Side chain by side chain: a minibinder against a Bacillota J domain-containing protein

The surface this binder covers is a patch of aromatic rings and a proline, with positively charged side chains alongside, drawn from loops, strands and helix. It belongs to a J domain-containing protein from Bacillota, and the sequence shown may be just one domain of it. All structures and binding effects described here are computed, and none is an experimental measurement.

Target sequence: MKWFNQQDLKDVNTLRAAYKRLLIKYHPDNNKNDTTDMMQEINAEYDKLFEQIKYAYESSESYTNQTDRQKQAYDWEKDKQLRAIIAALSKFAGLEIELCGTWVYVRGETYPYRKELKDLGLRFNPHKGCWIIHYDDYYKYHKKSASMSHIRDKYGSVIIQTDAREERRLEKC

Starting binder, 80 residues: MSEEEKAYQKIFNALMAIDQGDKKEGIRMLVSIALKMMSEGKIDLFKRFLLRLAKRFFPEIDNAGEKLFNLVYKKAKKAQ

Computed backbone of the complex, before any changes:
């Protein structure tokens, strides 16, 4: 193993956490140098290692109870666009990233990064109090918004926390 | 969450909308919050939250909070 170690194979959550760290470090969008070949190697090694342990993950009651729509969020690392946006967001401290299907909701300490979030293509929804980006082909002309409870029930919910920013704990949001 | 904390968060979200270029929706939200807090006898608390948050969002604009409060209060009184 070039990019992962034996401790990373403990379980699916440990392997996915190791992959997240490598994605943040080596994704081409996060580097001045061209890291495309390294990222391709990381992705290939991750896919091989995940195949070795995926049976317990895919046989779990929590996974098998998911609808096809809910599995999109559960398997976000198989989606090129979701991987890229997760990598870009994960470098910001104090964020909560929620995946519901192919929709991405960002909460937490977003104020310091509001320009960066806009530049990444996220838009602030003041009624949900979060930043949103989505990658489906559907374009909604209706201004109706479903509650987060209904969205989570229909599409599932995968939560990804970024690192804490200790120096910002005194700033009340 | 207390009702005061909810109001603070709603004012914060409205100012974020203004900061992000959605001024019409942000002002509409502030007027709605102001109307509710006026009915509760809490317009001074609304003003205090707005002034504090406006200083955070728009530090480069002199008296941004006061100007925004005056606009919102005028609209809220007209809508009563």
């Amino acid at each position: 193993m070039k990019w992962f170690n034996q401790q990373d194979l403990k379980d699916v959550n440990t392997l996915r956490a190791a992959y997240k760290r490598l994605l943040i470090k080596y994704h081409p969008d996060n580097n001045k140098n061209d890291t495309t070949d390294m990222m391709q190697e990381i992705n290939a090694e991750y896919d091989k290692l995940f195949e070795q342990i995926k049976y317990a993950y895919e046989s779990s009651e929590s996974y098998t109870n998911q609808t096809d729509r809910q599995k999109q969020a559960y398997d976000w690392e198989k989606d090129k666009q979701l991987r890229a946006i997760i990598a870009a967001l994960s470098k910001f401290a104090g964020l909560e990233i929620e995946l519901c299907g192919t929709w991405v909701y960002v909460r937490g300490e977003t104020y310091p990064y509001r320009k960066e979030l806009k530049d990444l293509g996220l838009r602030f929804n003041p009624h949900k109090g979060c930043w949103i980006i989505h990658y489906d082909d559907y374009y909604k002309y209706h201004k109706k918004s479903a509650s987060m409870s209904h969205i989570r029930d229909k599409y599932g919910s995968v939560i990804i926390q970024t690192d804490a920013r200790e120096e910002r704990r005194l700033e009340k949001c | 969450m207390s009702e005061e904390e909810k109001a603070y968060q709603k004012i914060f979200n409205a100012l974020m909308a203004i900061d992000q270029g959605d001024k019409k929706e942000g002002i509409r939200m502030l007027v709605s919050i102001a109307l509710k807090m006026m009915s509760e006898g809490k317009i001074d608390l609304f003003k205090r939250f707005l002034l504090r948050l406006a200083k955070r969002f728009f530090p480069e604009i002199d008296n941004a909070g006061e100007k925004l409060f005056n606009l919102v209060y005028k609209k809220a009184k007209k809508a009563q």

The binder's first helix lies across target residues Y111, R114, F124, P126 and W131. Its second helix meets the target's P126 and H127, and its third meets Y111. Each variant is made from the current lead, initially the starting binder, and compared with it.

1. M29R changes a methionine in the binder's second helix that rests against the target's loop residues P126 and H127. This variant is predicted to stick to the target far worse than the current lead. No reliable bound arrangement emerges. A likely reason is that arginine brings a charged, water-seeking tip to a place where a nonpolar side chain covers two rings.

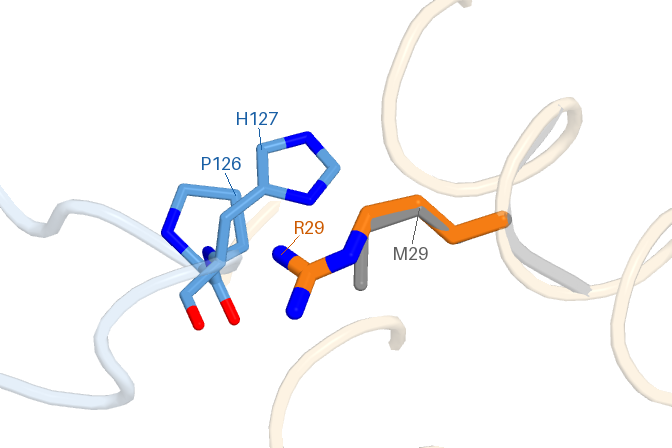
M29R overlaid on the lead's pose near target P126 and H127, with the old side chain in gray, the new one in orange and target residues in blue. Each close-up shows one of several predicted models, with close polar atoms joined by dashes; the text follows the consensus of the predictions, so the two can differ.

2. R56I replaces a third-helix arginine that lies against the target's Y111 and shares a backbone hydrogen bond with it. The prediction is severely impaired binding. The binder cannot be placed with confidence. Isoleucine branches right next to the backbone, so it may lack the reach and flexibility to lie along the tyrosine.

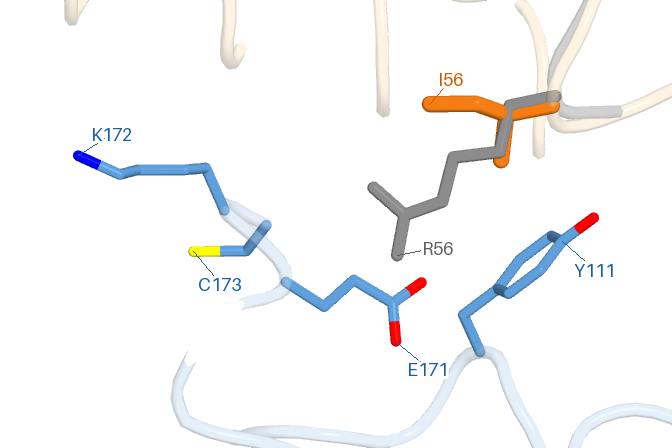
R56I overlaid on the lead's pose, with target Y111, E171, K172 and C173.

3. R56P puts proline in place of the same arginine, the partner of target Y111. With it, the binder is expected to bind far worse. P56 only grazes Y111, and the hydrogen bond is gone. Elsewhere, binder Q20 leaves target W131 to pack against F124 and hydrogen bond to its backbone, while binder D22 gains a salt bridge to target R123. Proline probably disturbs the helix and shifts the binder, and the new contacts do not compensate.

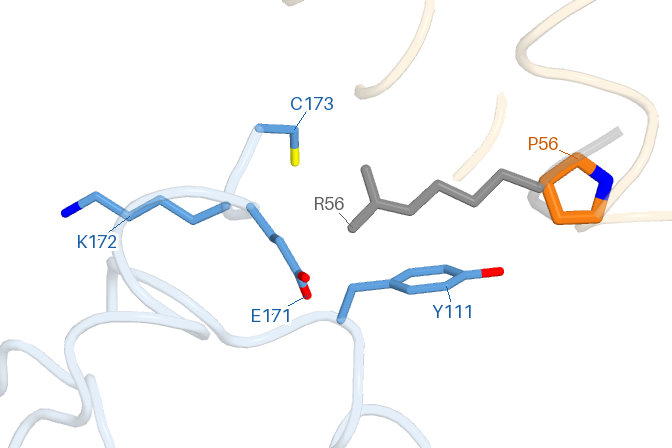
R56P with target Y111, E171, K172 and C173.

4. F57I alters the next binder residue, a phenylalanine that also presses on target Y111. The variant is modelled as holding the target much less well than the lead. It has no dependable docked position. A smaller, branched side chain presumably cannot replace the broad ring against the tyrosine.

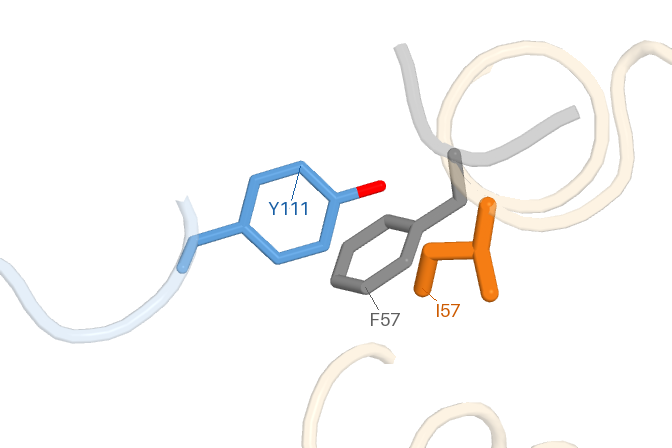
F57I beside target Y111.

5. E25A trims a second-helix glutamate that hydrogen bonds to target H127. The calculation points to greatly weakened binding. How this variant would sit is unclear. Alanine's methyl group cannot accept a hydrogen bond, which suggests that this polar link helps hold the second helix against the loop.

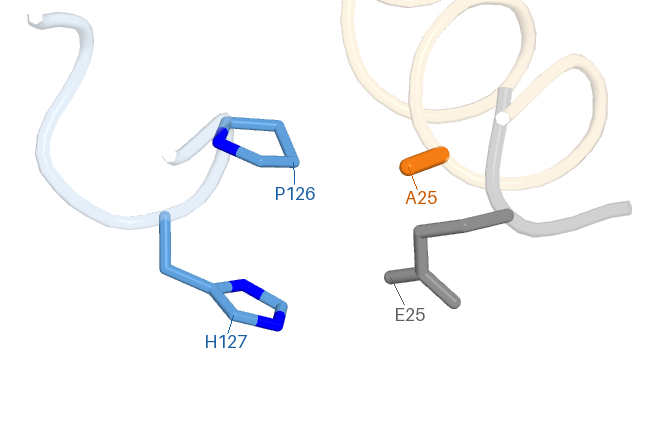
E25A with target P126 and H127.

6. M29H swaps the binder methionine covering target P126 and H127 for histidine. With this ring in place, predicted binding is far poorer. No convincing complex forms in the model. Taken with arginine, the result suggests that this position tolerates polar side chains badly, even when they need not be charged.

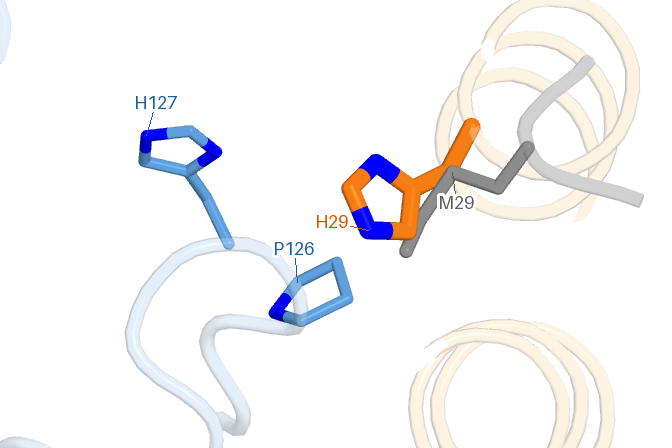
M29H with target P126 and H127.

7. Q20D changes a first-helix glutamine that leans on W131, in a strand of the target. The aspartate variant is predicted to attach far more weakly than the lead. Its placement is uncertain. A negative charge might seem attractive near the target's R114 and K118, but a short, strongly hydrated side chain is probably a poor partner for the tryptophan ring.

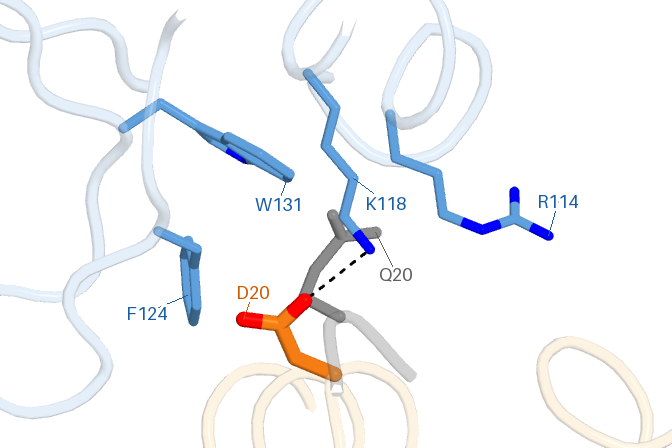
Q20D with target R114, K118, F124 and W131.

8. F57H replaces the binder phenylalanine against target Y111 with another aromatic residue. Computed binding is heavily impaired. The binder again finds no trustworthy position. Histidine is smaller and more polar, so together with isoleucine it implies that this site needs a ring that is both broad and nonpolar.

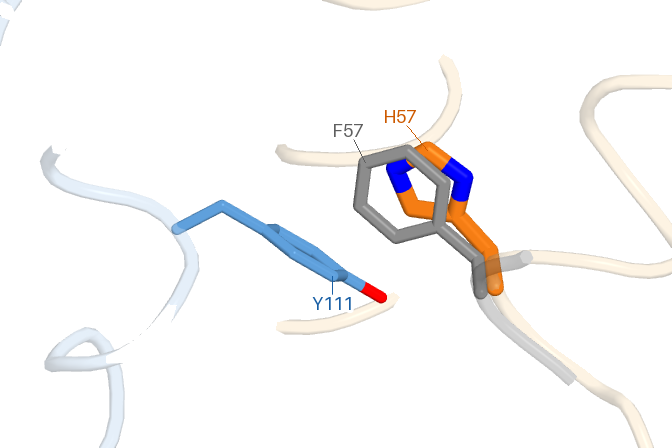
F57H beside target Y111.

9. A17M lengthens a first-helix alanine that touches target P126. With methionine here, the binder is expected to bind much worse. The model offers no firm arrangement of the pair. Where a methyl group already reaches the target, a longer chain may simply push the helix away.

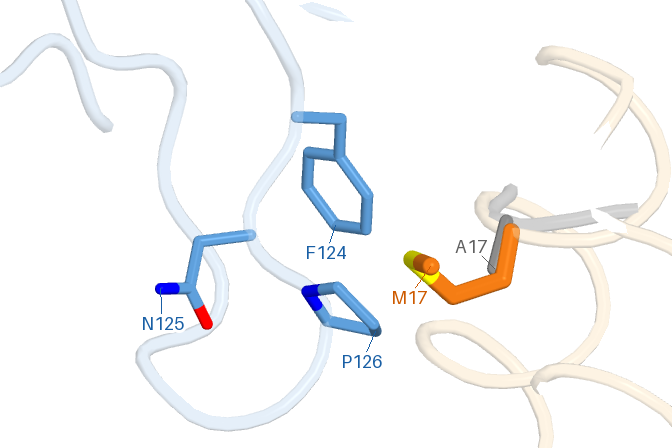
A17M overlaid on the lead's pose, with target F124, N125 and P126.

10. A17I tries a shorter, branched hydrophobic residue in place of that alanine next to target P126. This variant's predicted grip is far below the lead's. It too lacks a credible bound position. Two differently shaped nonpolar residues fare alike, so limited space is the simplest explanation.

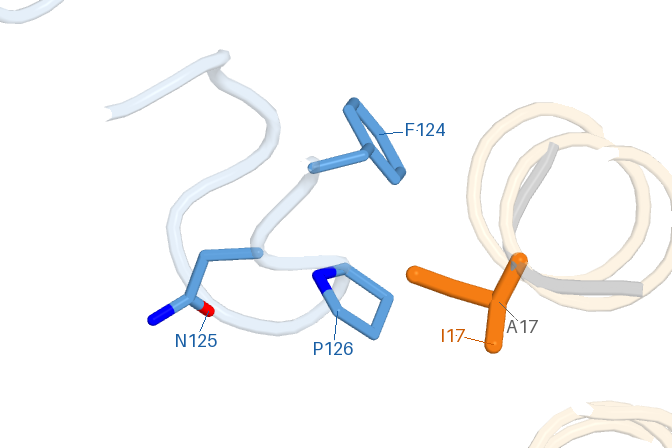
A17I overlaid on the lead's pose, with target F124, N125 and P126.

11. R56M substitutes methionine for the binder arginine that packs against and hydrogen bonds with target Y111. The prediction is improved binding, and this variant becomes the current lead. M56 keeps both the packing and the backbone hydrogen bond, so the contacts alone do not explain the gain. Unlike isoleucine or proline, methionine preserves arginine's slender, flexible stem, and shedding the charge may help near a positively charged surface.

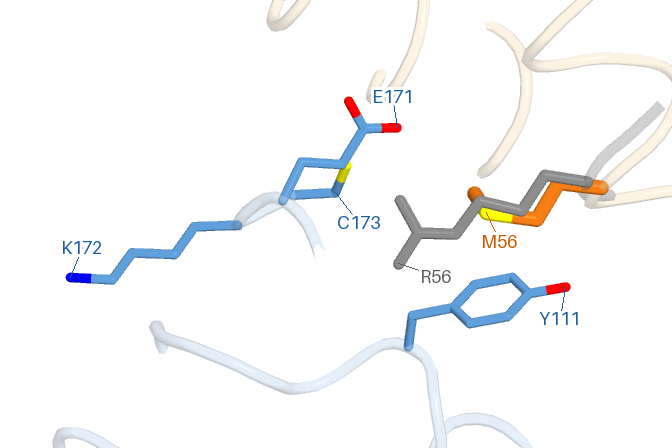
R56M with target Y111, E171, K172 and C173.

12. Q20D returns, now on the lead carrying M56, and again replaces the glutamine against target W131. With both mutations present, the binder is expected to bind far worse than the lead. This time there are contacts to inspect. D20 packs on target F124 and W131, forms a salt bridge with R123, and makes hydrogen bonds involving backbone with K118 and F124. More contacts need not mean a better design: the cost of stripping water from the carboxylate may outweigh them.

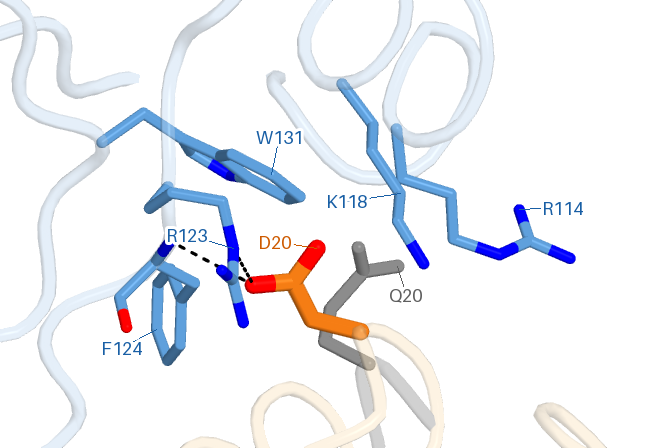
Q20D with target R114, K118, R123, F124 and W131.

13. M56W enlarges the newly installed methionine, which lies on target Y111 and shares a backbone hydrogen bond with it. The variant is predicted to adhere much more poorly than the lead. No well-defined complex results. Tryptophan is probably too bulky and rigid, in keeping with a preference for a slim chain over hydrophobicity alone.

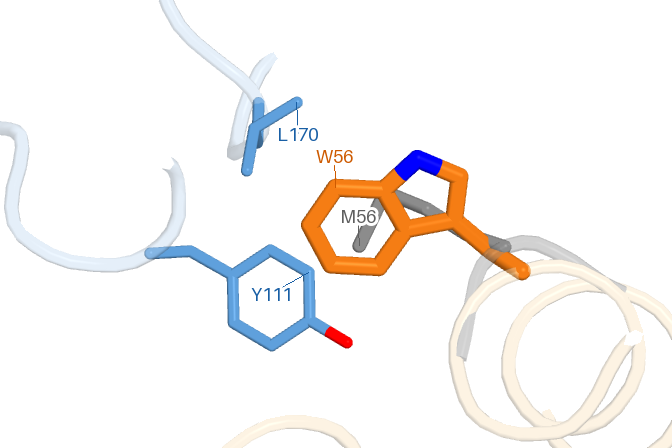
M56W with target Y111 and L170.

14. Q20N shortens the binder glutamine at target W131 by one carbon while keeping its neutral amide. The model indicates impaired binding, though the loss is less severe than with aspartate. N20 still touches W131, and it also packs on target F124 and hydrogen bonds to its backbone. These contacts do not account for the decline. Glutamine's length may fit better, and asparagine is generally less favorable in a helix.

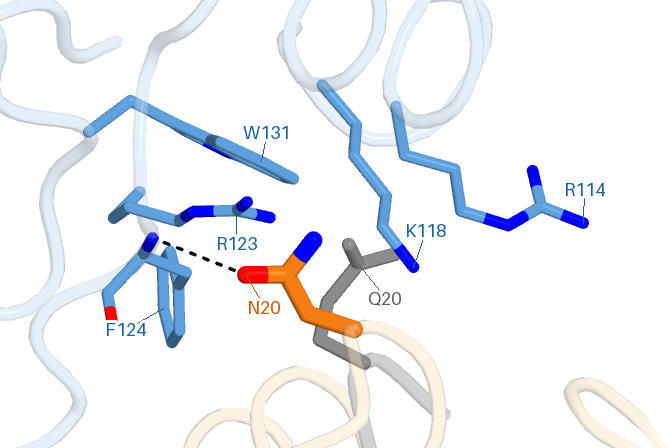
Q20N with target R114, K118, R123, F124 and W131.

15. Q9W places tryptophan at a first-helix position where glutamine makes no consistent contact with the target. With this mutation, the binder is expected to bind worse. W9 finds no lasting partner either, so the contacts leave the drop unexplained. The large ring may add exposed nonpolar surface for no return.

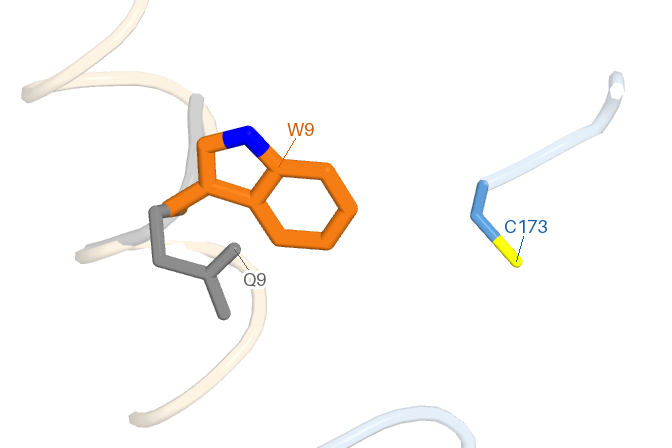
Q9W with target C173.

16. Q9Y puts tyrosine in place of the same unengaged binder glutamine. The variant is modelled as binding far worse than the lead. Its position on the target is unresolved, and the cause is not evident. Neither aromatic residue offers a sign that the interface can be extended from here.

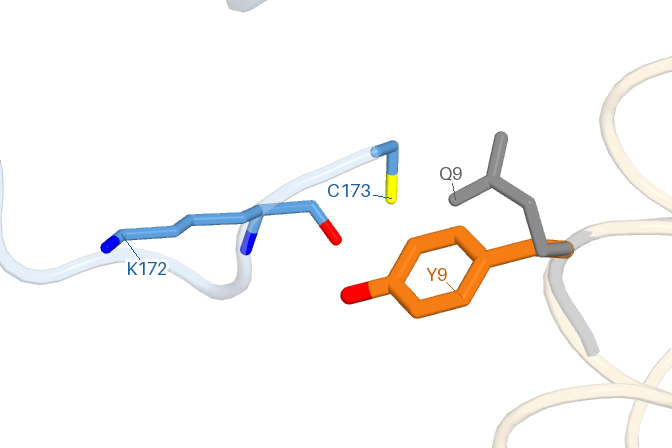
Q9Y overlaid on the lead's pose, with target K172 and C173.

17. M29I exchanges the binder methionine on target P126 and H127 for isoleucine. The computed result is improved binding, and the variant, carrying both M56 and I29, becomes the current lead. I29 packs against the same residues. Unlike arginine and histidine, it keeps the contact nonpolar, and being less flexible than methionine it may lose less freedom on binding.

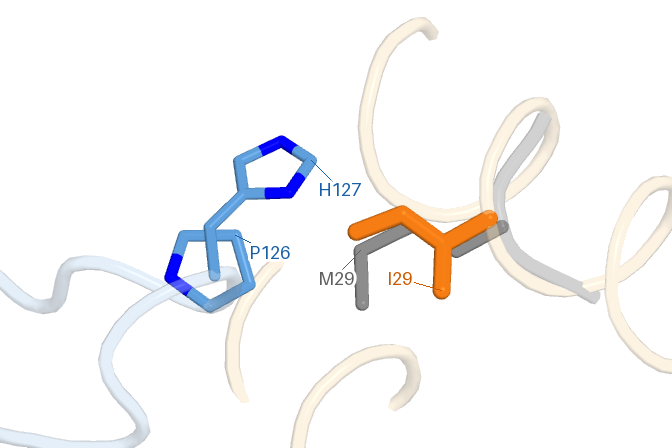
M29I with target P126 and H127.

18. Q20E turns the amide of the binder glutamine at target W131 into a carboxylate of the same length. With glutamate in place, predicted binding falls far below the lead's. The model cannot settle on a bound arrangement. Since size hardly changes, charge is the likely problem, consistent with aspartate faring worse than asparagine.

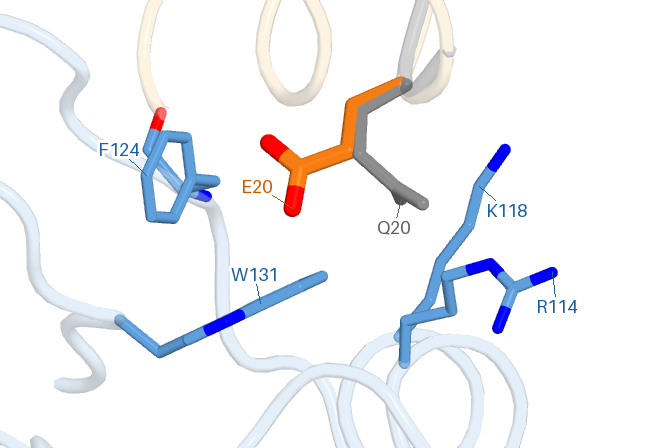
Q20E with target R114, K118, F124 and W131.

The best design overall is variant 17, which carries R56M and M29I. It is predicted to bind far better than the starting binder, and its interface is modelled with confidence. The original contacts remain, while binder Y8 now touches target C173 and binder E25 packs against target H127 as well as hydrogen bonding to it.

Final binder: MSEEEKAYQKIFNALMAIDQGDKKEGIRILVSIALKMMSEGKIDLFKRFLLRLAKMFFPEIDNAGEKLFNLVYKKAKKAQ

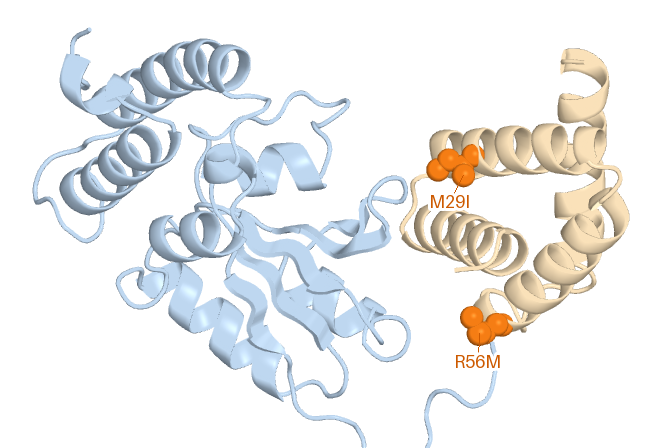
The final complex, with the target in pale blue, the binder in pale orange and the changed side chains, I29 and M56, as orange spheres.

Against this target, the predictions favor close-fitting, largely nonpolar coverage of its rings. At target Y111, they favor a slim, flexible, uncharged methionine at binder position 56 and a phenylalanine at 57. At the target's P126 and H127 loop, they favor a small alanine at binder position 17, a compact hydrophobic isoleucine at 29 and a hydrogen-bonding glutamate at 25. Against target W131, neutral glutamine at binder position 20 is preferred.

The rest of the modelled interface comes from the binder's first helix: F12 on target Y111, N13 on F124 and P126, M16 amid Y111, R114, F124 and W131, and D19 in a salt bridge with R114. These positions are untested, so their preferences remain open.

In the binder, the predictions discourage aromatic bulk at 9, larger residues at 17, an acidic or shorter side chain at 20, loss of the hydrogen bond at 25 and polar groups at 29. They also argue against branching, proline or a large ring at 56, and against smaller or more polar replacements at 57.